The target is a DUF2017 domain-containing protein from Actinomycetota.

Target sequence: MEIIKLEGGLLSINFDETEKELLNDLTQDLLVKLGNEDPQALIPRLFPDAILNEPDLDSEYRAMTAHQLENSHRKALEALNLLTSEKEISLDDLILVIKGLNIIRLELGEELDIDDDSQSPPADDSNHYRLWIVFQYLGQILSQCIEEFERNF

Starting minibinder sequence: SRRITVREAITTLRIVYLILKIKEKQGVDKEVVRSYYLPQLSAILTALNSKNEEAQEIAQKVEDQIEKLLQ

Computed backbone of the complex, before any changes:
């Protein structure tokens, strides 16, 4: 992936064909999970607790805000899915790409059971090893996008 | 579980900070800041539950930016 500054405050994000396929597949898979009747159970890291040590109050708060949070995640993922094919994007588009990439990484971290002690790839599960490679790769892309945003803001 | 890593929290807080800087320039509904961004900071801090210095620094920047927007 390359990011190039264009005239008029626009940016060019150049994903190769493999990157586009990967991002579109990951985005579609996550959009399906968000469409589940209980997405908080499927992807808990996208719906964190907001009120510590008050489980009844936290549950009520999350029930009141769940649709807004779900819609925010969906908007970012749909934008990312569209923007992988766009040649010119704005900074407002780039922030949606950044949000979408972060959302995908949080979901992959859930699937890989990533914690603060996780330092090595899965040893004997080739599917988890592939996901771990993707997780690391998206981290590099996400960092690149954030740095480019900060340069142009 | 809804637990995130320290690295995930730092990255998410950086993104929230950048979004709030954009909102300052564009104008923002203070009710959106109170009802969405302030609880989001709280949720990330609750999930983080860490004394990590880098995470605390970015969380403070986010908190300061929220206070500025609510003035």
């Amino acid at each position: 992936m390359e990011i190039i500054k264009l005239e008029g405050g626009l940016l060019s994000i150049n994903f190769d064909e493999t990157e586009k396929e990967l991002l579109n597949d990951l985005t579609q898979d996550l959009l399906v999970k968000l469409g589940n009747e209980d997405p908080q159970a499927l992807i808990p890291r996208l719906f964190p607790d907001a009120i510590l040590n008050e489980p009844d109050l936290d549950s009520e708060y999350r029930a009141m805000t769940a649709h807004q949070l779900e819609n925010s995640h969906r908007k970012a993922l749909e934008a990312l899915n569209l923007l992988t094919s766009e040649k010119e994007i704005s900074l407002d588009d780039l922030i949606l790409v950044i949000k979408g990439l972060n959302i995908i990484r949080l979901e992959l971290g859930e699937e890989l059971d990533i914690d603060d002690d996780s330092q090595s790839p899965p040893a004997d599960d080739s599917n988890h090893y592939r996901l771990w490679i993707v997780f690391q790769y998206l981290g590099q892309i996400l960092s690149q996008c954030i740095e480019e945003f900060e340069r142009n803001f | 579980s809804r637990r995130i890593t320290v690295r995930e929290a730092i990255t998410t807080l950086r993104i929230v900070y950048l979004i709030l800087k954009i909102k300052e320039k564009q104008g923002v509904d203070k009710e959106v800041v109170r009802s969405y961004y302030l609880p989001q900071l709280s949720a990330i801090l609750t999930a983080l539950n860490s004394k990590n210095e880098e995470a605390q620094e970015i969380a403070q920047k986010v908190e300061d930016q929220i206070e500025k927007l609510l003035q």

All structures and outcomes here are computed predictions, plausible but not verified by measurement.

Q: The binder's Arg2 rests against target Pro44 and Pro48, hydrogen-bonds to the Phe47 backbone and forms a salt bridge with Asp49. Binder Lys21 meets target Phe153. Would one anticipate lower predicted affinity with p.Arg2Tyr and p.Lys21Tyr?

A: Yes, predicted affinity is far lower. Tyr21 still meets target Phe153, but Tyr2 keeps only Pro44. The binder's opening loop may accommodate a ring poorly, though either mutation could be responsible. The starting design remains the current lead.

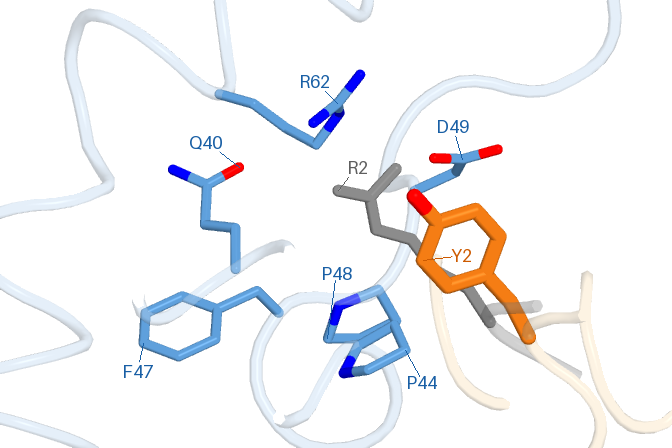
Binder p.Arg2Tyr near target Pro44, Phe47 and Asp49, with the old side chain gray, the new one orange and target residues blue. The close-ups each come from a single predicted structure, whose polar contacts are dashed; the text counts only contacts that most of the models share.

Q: Binder Arg3 grazes target Arg45, Val6 sits against target Asp116, and Tyr36 contacts target Gln68 and hydrogen-bonds to Ser72. Are p.Arg3Gly, p.Val6Leu and p.Tyr36Val predicted to strengthen or weaken binding?

A: Neither; predicted binding stays about the same. Val36 loses the hydrogen bond but touches both partners. The Gly3 and Leu6 backbones bond to target Arg45 and Asp116, respectively, so gains may offset losses.

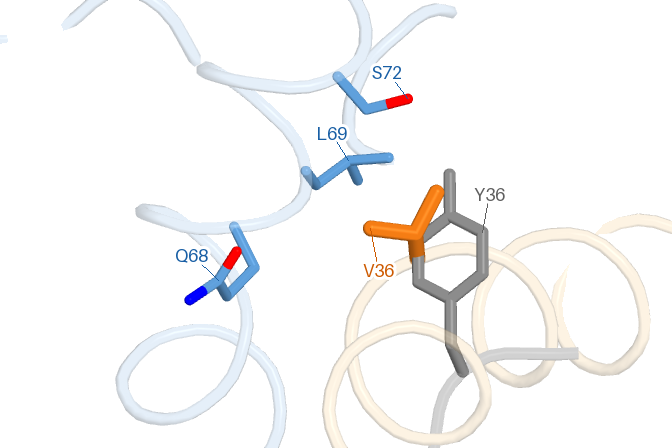
Binder p.Tyr36Val beside target Gln68 and Ser72.

Q: Binder Thr5 contacts target Ile114 and Asp115, Thr12 hydrogen-bonds to target Asn102, and Leu18 meets target Phe149 and Glu150. Would a design with p.Thr5Arg, p.Thr12Val and p.Leu18Ile bind less well, as modelled?

A: Yes, far less well, with no reliable placement predicted. Valine lacks threonine's hydrogen-bonding hydroxyl, which is one possible cause among the three changes.

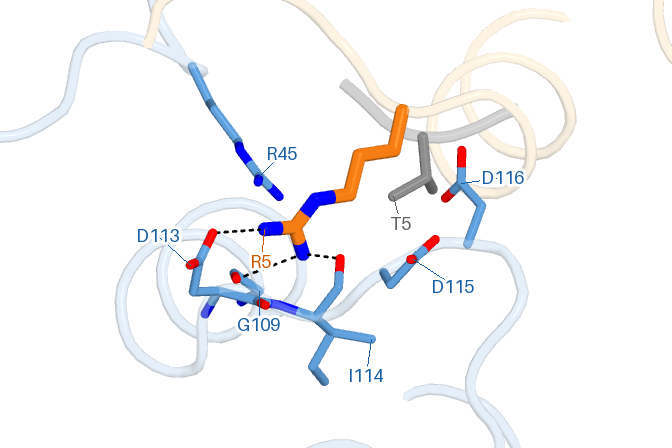
Binder p.Thr5Arg near target Ile114 and Asp115.

Q: Binder Ile15 contacts target Ile98 and Asn102, Gln26 brushes target Asp92, and Ala43 sits on target Pro48 and Ala50. Would one anticipate a drop in predicted binding with p.Ile15Val, p.Gln26Phe and p.Ala43Val?

A: No, comparable binding is expected. Val15 adds target Ile146 and Phe26 reaches target Leu91, while Val43 loses most of its contact. These hydrophobic exchanges may cancel out.

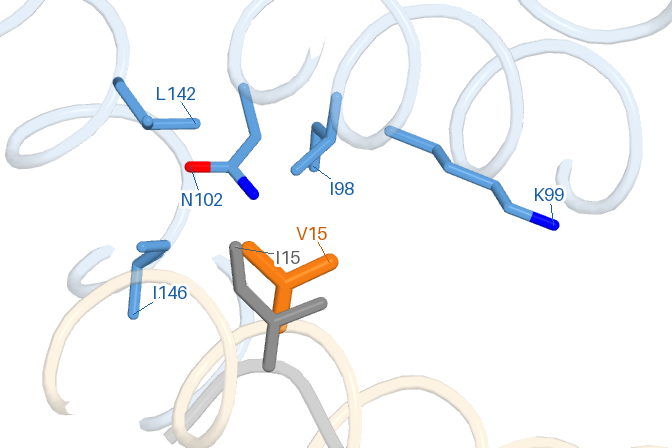
Binder p.Ile15Val among target Ile98, Asn102 and Ile146.

Q: Is p.Arg2Ile alone, replacing the binder arginine that bonds to target Phe47 and Asp49, predicted to strengthen or weaken binding?

A: It is predicted to weaken it. Ile2 only skims target Pro44 and Asp49. A branched, oily side chain probably suits this partly charged patch poorly.

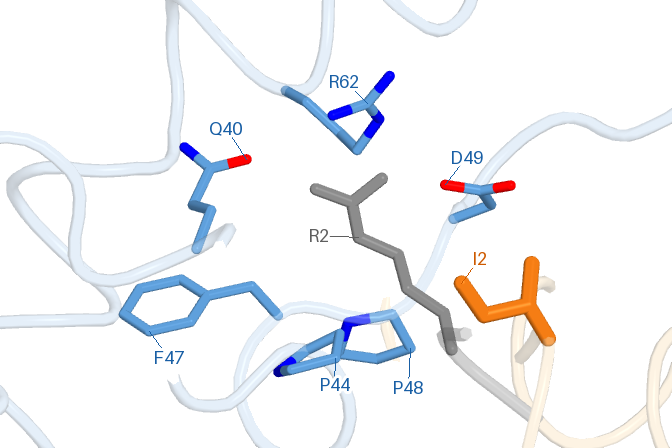
Binder p.Arg2Ile near target Pro44 and Asp49.

Q: Binder Arg3 lightly touches target Arg45, and Val6, opening the first helix, leans on target Asp116. Would p.Arg3Asp with p.Val6Phe reduce modelled binding?

A: Yes, modelled binding is weaker. Asp3 stays marginal, and Phe6 keeps the backbone bond to target Asp116 but loses the packing. The leucine tried earlier did likewise, so this does not fully explain the decline.

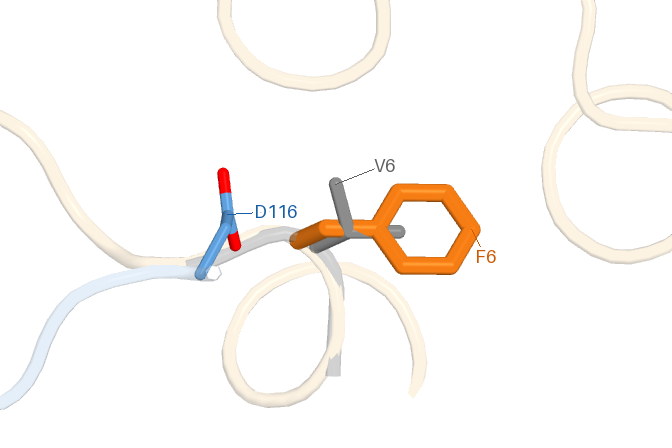
Binder p.Val6Phe beside target Asp116.

Q: Binder Thr12 hydrogen-bonds to target Asn102, and Thr46, in the second helix, contacts target Leu52. Would one anticipate lower modelled affinity with p.Thr12Asn and p.Thr46Phe?

A: No, similar affinity is expected. Asn12 preserves the hydrogen bond, suggesting that another small polar residue can serve here. Phe46, despite its size, only grazes target Leu52.

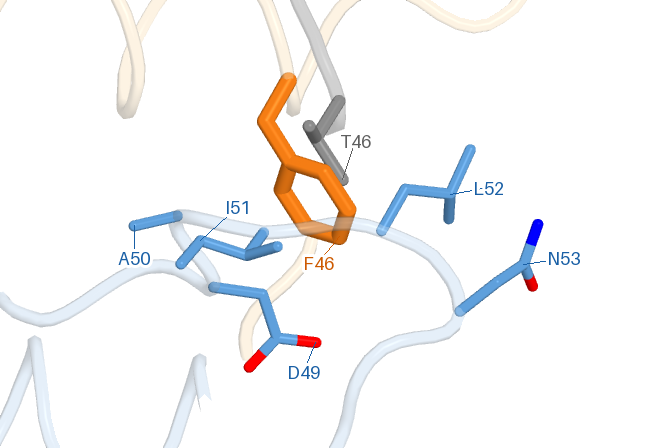
Binder p.Thr46Phe near target Ala50 and Leu52.

Q: Binder Ser1 skims target Pro44, Arg45 and Glu110, while Tyr36 engages target Gln68 and Ser72. Are p.Ser1Ala and p.Tyr36Lys predicted to strengthen or weaken binding?

A: Neither; the prediction is about level. Ala1 brushes target Asp49, and Lys36 gives up tyrosine's contacts to sit near the similarly charged target Lys99. Binder position 36 appears tolerant.

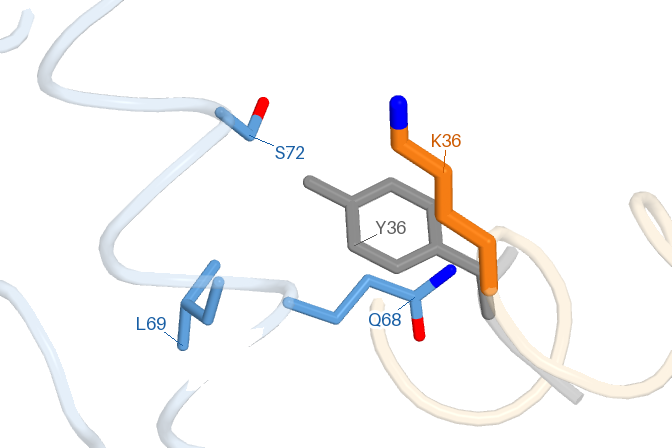
Binder p.Tyr36Lys with target Gln68, Leu69 and Ser72.

Q: Binder Thr5 meets target Ile114 and Asp115, Arg7 grazes target Asp116, and Ile19 lies against target Ile95 and Lys99. Would p.Thr5His, p.Arg7Lys and p.Ile19Tyr lower computed affinity?

A: Yes, computed affinity falls. His5 gains hydrogen bonds to target Arg45 and Ile114, and Lys7 stays peripheral. However, Tyr19 loses target Lys99 and binder Ile4 loses target Arg45, so lost packing may outweigh the new bonds.

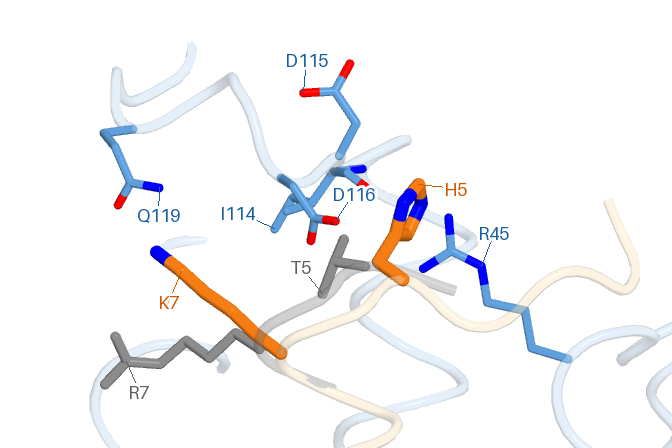
Binder p.Thr5His and p.Arg7Lys near target Arg45, Ile114 and Asp116.

Q: Thr11, in the binder's first helix, sits against target Leu142. Would the p.Thr11Ser design be expected to bind less well than the current lead?

A: Yes, it is expected to bind much less well, and no dependable bound structure emerges. Serine keeps the hydroxyl but lacks a methyl group, suggesting that nonpolar bulk matters here.

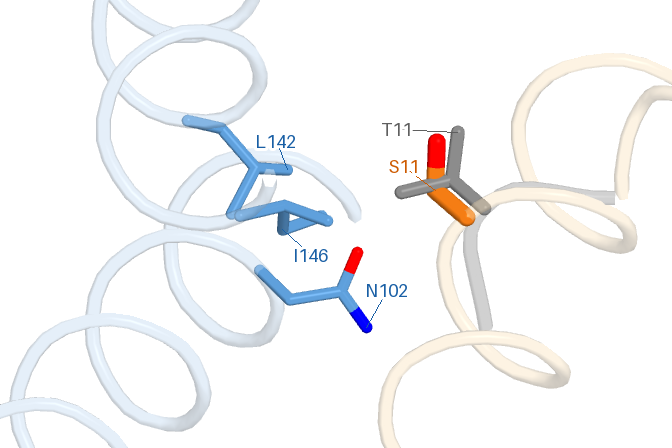
Binder p.Thr11Ser beside target Asn102 and Leu142.

Q: Binder Arg3 brushes target Arg45, Leu18 contacts target Phe149 and Glu150, and Ile22 nestles among target Ile95, Phe149 and Phe153. Are p.Arg3Phe, p.Leu18Lys and p.Ile22Val predicted to strengthen or weaken binding?

A: They are predicted to weaken it greatly, leaving the binder's placement uncertain. Lysine's charge may be costly against this largely hydrophobic surface, but its effect is not isolated.

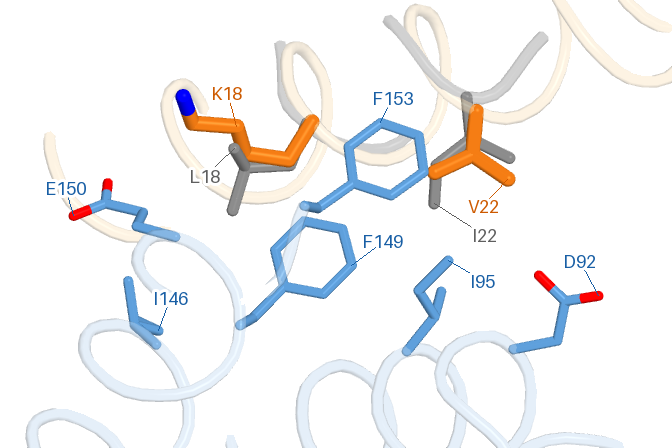
Binder p.Ile22Val and p.Leu18Lys near target Ile95, Phe149 and Phe153.

Q: Binder Glu8 forms a salt bridge with target Arg45 and contacts Leu106. Binder Ser42 hydrogen-bonds to the target's Ala50 backbone. Would a design with p.Glu8His and p.Ser42Met bind less well, as modelled?

A: Yes, far less well, and no trustworthy complex is predicted. Removing the negative charge, the hydroxyl or both could be responsible.

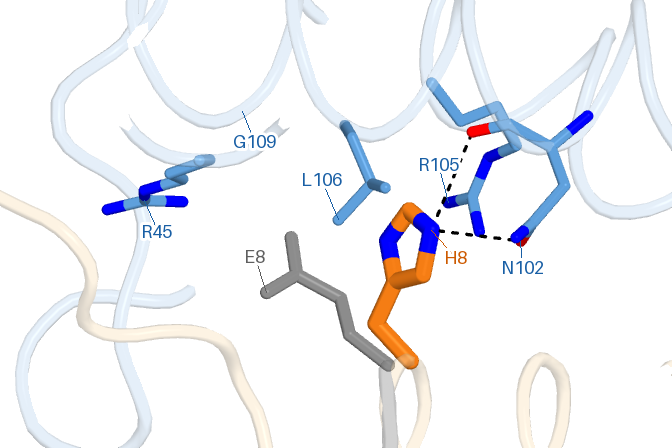
Binder p.Glu8His near target Arg45 and Leu106.

Q: Binder Ile22 touches target Ile95, Phe149 and Phe153. Would one anticipate lower predicted affinity with p.Ile22Asp?

A: No, comparable affinity is predicted. Asp22 retains only target Phe149 and approaches the negatively charged Asp92. Binder Ile15 gains target Ile146, but the contacts do not readily explain this tolerance.

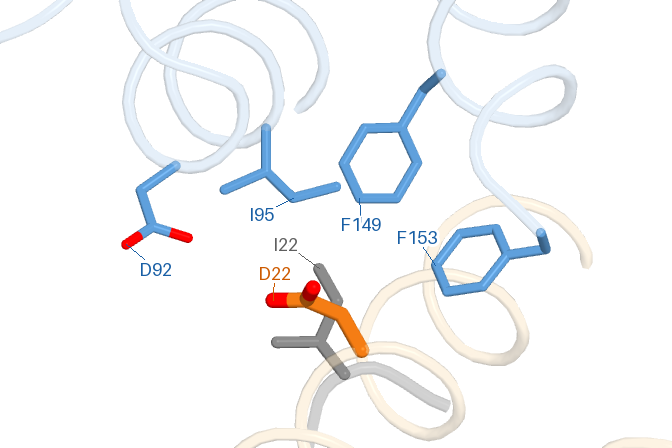
Binder p.Ile22Asp beside target Asp92 and Phe149.

Q: Binder Arg2 pairs with target Asp49 but also lies near the positive Arg62. Binder Lys25 rests on target Phe153. Are p.Arg2Glu and p.Lys25Tyr predicted to strengthen or weaken binding?

A: Neither; predicted binding holds roughly steady. Glu2 contacts target Pro44 and Glu110, and Tyr25 keeps target Phe153. The salt bridge seems dispensable here, so polarity may matter more than charge at binder position 2.

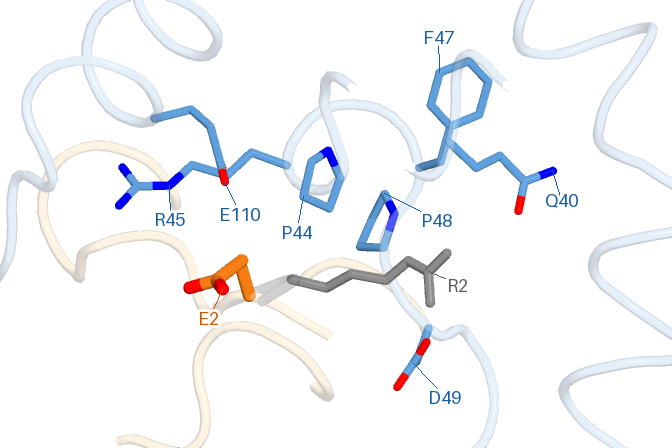
Binder p.Arg2Glu with target Pro44, Asp49 and Glu110.

Q: Binder Ile4 leans on target Arg45, and Ile22 on target Ile95, Phe149 and Phe153. Would p.Ile4Leu with p.Ile22Tyr reduce modelled binding?

A: No, modelled binding improves, and this design becomes the current lead. Leu4 keeps target Arg45. Tyr22 retains isoleucine's partners, adds target Leu91 and Asp92, and hydrogen-bonds to the latter. A ring with a polar tip plausibly suits a hydrophobic patch with an acidic rim, though Leu4 may contribute too.

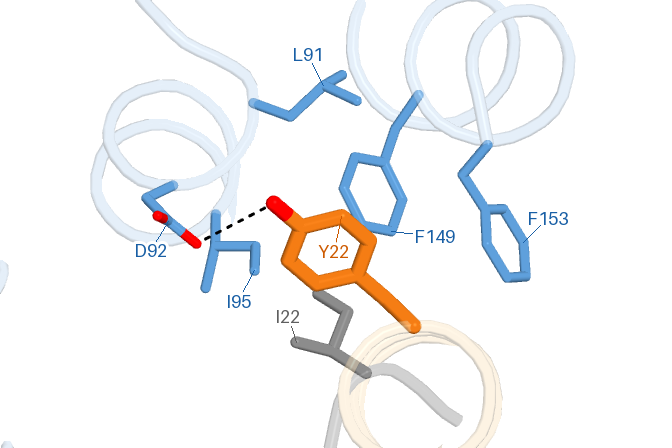
Binder p.Ile22Tyr among target Leu91, Asp92, Ile95 and Phe149.

Q: In the current lead, Arg3 skims target Arg45 and Leu52, while Glu8 and Arg14 form salt bridges with target Arg45 and Glu150, respectively. Would one anticipate a drop in computed affinity with p.Arg3Ala, p.Glu8Asn and p.Arg14Val?

A: Yes, computed affinity drops. Both salt bridges disappear, which probably outweighs a new backbone bond from Ala3 to target Arg45.

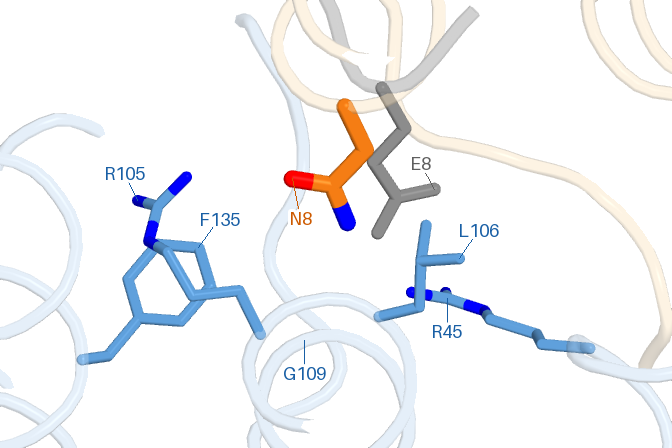
Binder p.Glu8Asn near target Arg45 and Leu106.

Q: Lys21, in the binder's first helix, lies against target Phe153. Is p.Lys21Gly predicted to strengthen or weaken binding?

A: It is predicted to strengthen it, and the mutation joins the current lead. Gly21 scarcely reaches target Phe153, so local contacts do not explain the gain. It may come from the binder's distant first three residues, which gain backbone bonds to target Arg45 and Asp49.

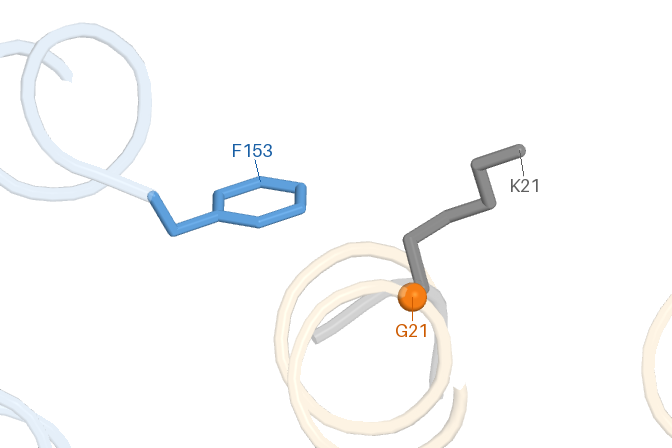
Binder p.Lys21Gly beside target Phe153.

Q: Binder Thr11 now grazes target Asn102 and Leu142, Gly21 brushes target Phe153, and Ser42 contacts target Pro48 and Ala50. Would p.Thr11Ile, p.Gly21Lys and p.Ser42Pro lower computed affinity?

A: No, computed affinity rises, and all three carry forward. Pro42 keeps serine's partners and adds target Asp49 and Tyr61, the restored Lys21 regains target Phe153, and Ile11 makes only light contacts. Proline's compact ring may fit the target loop well, but no single mutation can take the credit.

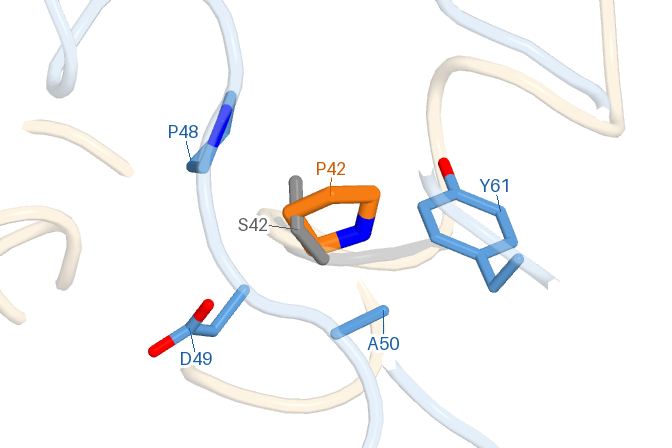
Binder p.Ser42Pro among target Pro48, Asp49, Ala50 and Tyr61.

Q: Binder Thr5 touches target Asp115, Ile15 meets target Ile98, Asn102 and Ile146, and Leu38 rests on target Tyr61 and Thr65. Would a design with p.Thr5Leu, p.Ile15Asn and p.Leu38Trp be expected to bind less well than the current lead?

A: Yes, it is expected to bind far less well. Leu5 gains contacts, but Asn15 loses target Asn102, and Trp38 keeps only a backbone bond to target Tyr61. A polar amide between two target isoleucines, or tryptophan's bulk, may be to blame.

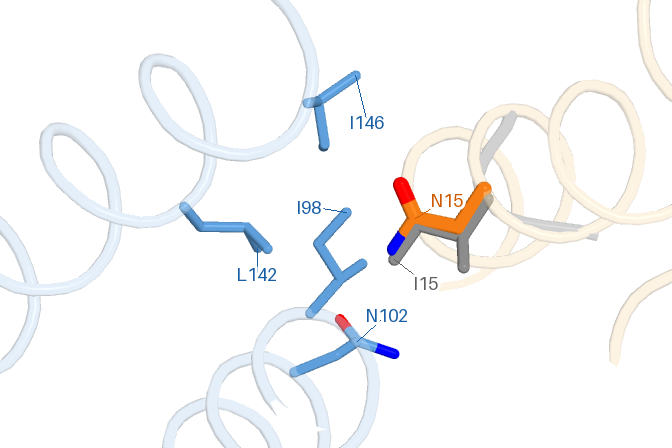
Binder p.Ile15Asn among target Ile98, Asn102 and Ile146.

The best design overall carries p.Ile4Leu, p.Thr11Ile, p.Ile22Tyr and p.Ser42Pro, and is predicted to bind far better than the start, with a confidently modelled interface.

Final sequence: SRRLTVREAIITLRIVYLILKYKEKQGVDKEVVRSYYLPQLPAILTALNSKNEEAQEIAQKVEDQIEKLLQ

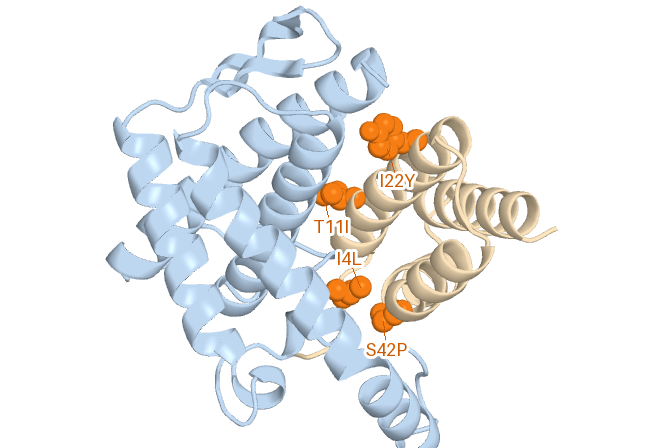
The final complex, with the target pale blue, the binder pale orange and side chains that differ from the start as orange spheres.

The predictions favor a binder whose first helix presents a hydrophobic face. Ile15, Leu18 and Ile19 cover the target surface around Ile95, Ile98, Ile146 and Phe149, and binder Tyr22 extends that face with a hydrogen bond to target Asp92. Binder position 11 appears to need a branched side chain such as threonine or isoleucine.

Around this face, they favor matched polar partners: binder Glu8 for target Arg45, a small hydrogen-bonding residue at position 12 for target Asn102, and a long polar side chain at position 2. On the binder's second helix, Leu38 and Pro42 supply packing around target Tyr61, while position 36 accepts varied chemistry.

The clearest things to avoid are serine at binder position 11 and isoleucine at position 2, each tried alone. Combined mutations also argue, less directly, against removing the charge at position 8, placing polar or charged residues at 15 or 18, and putting tryptophan at 38.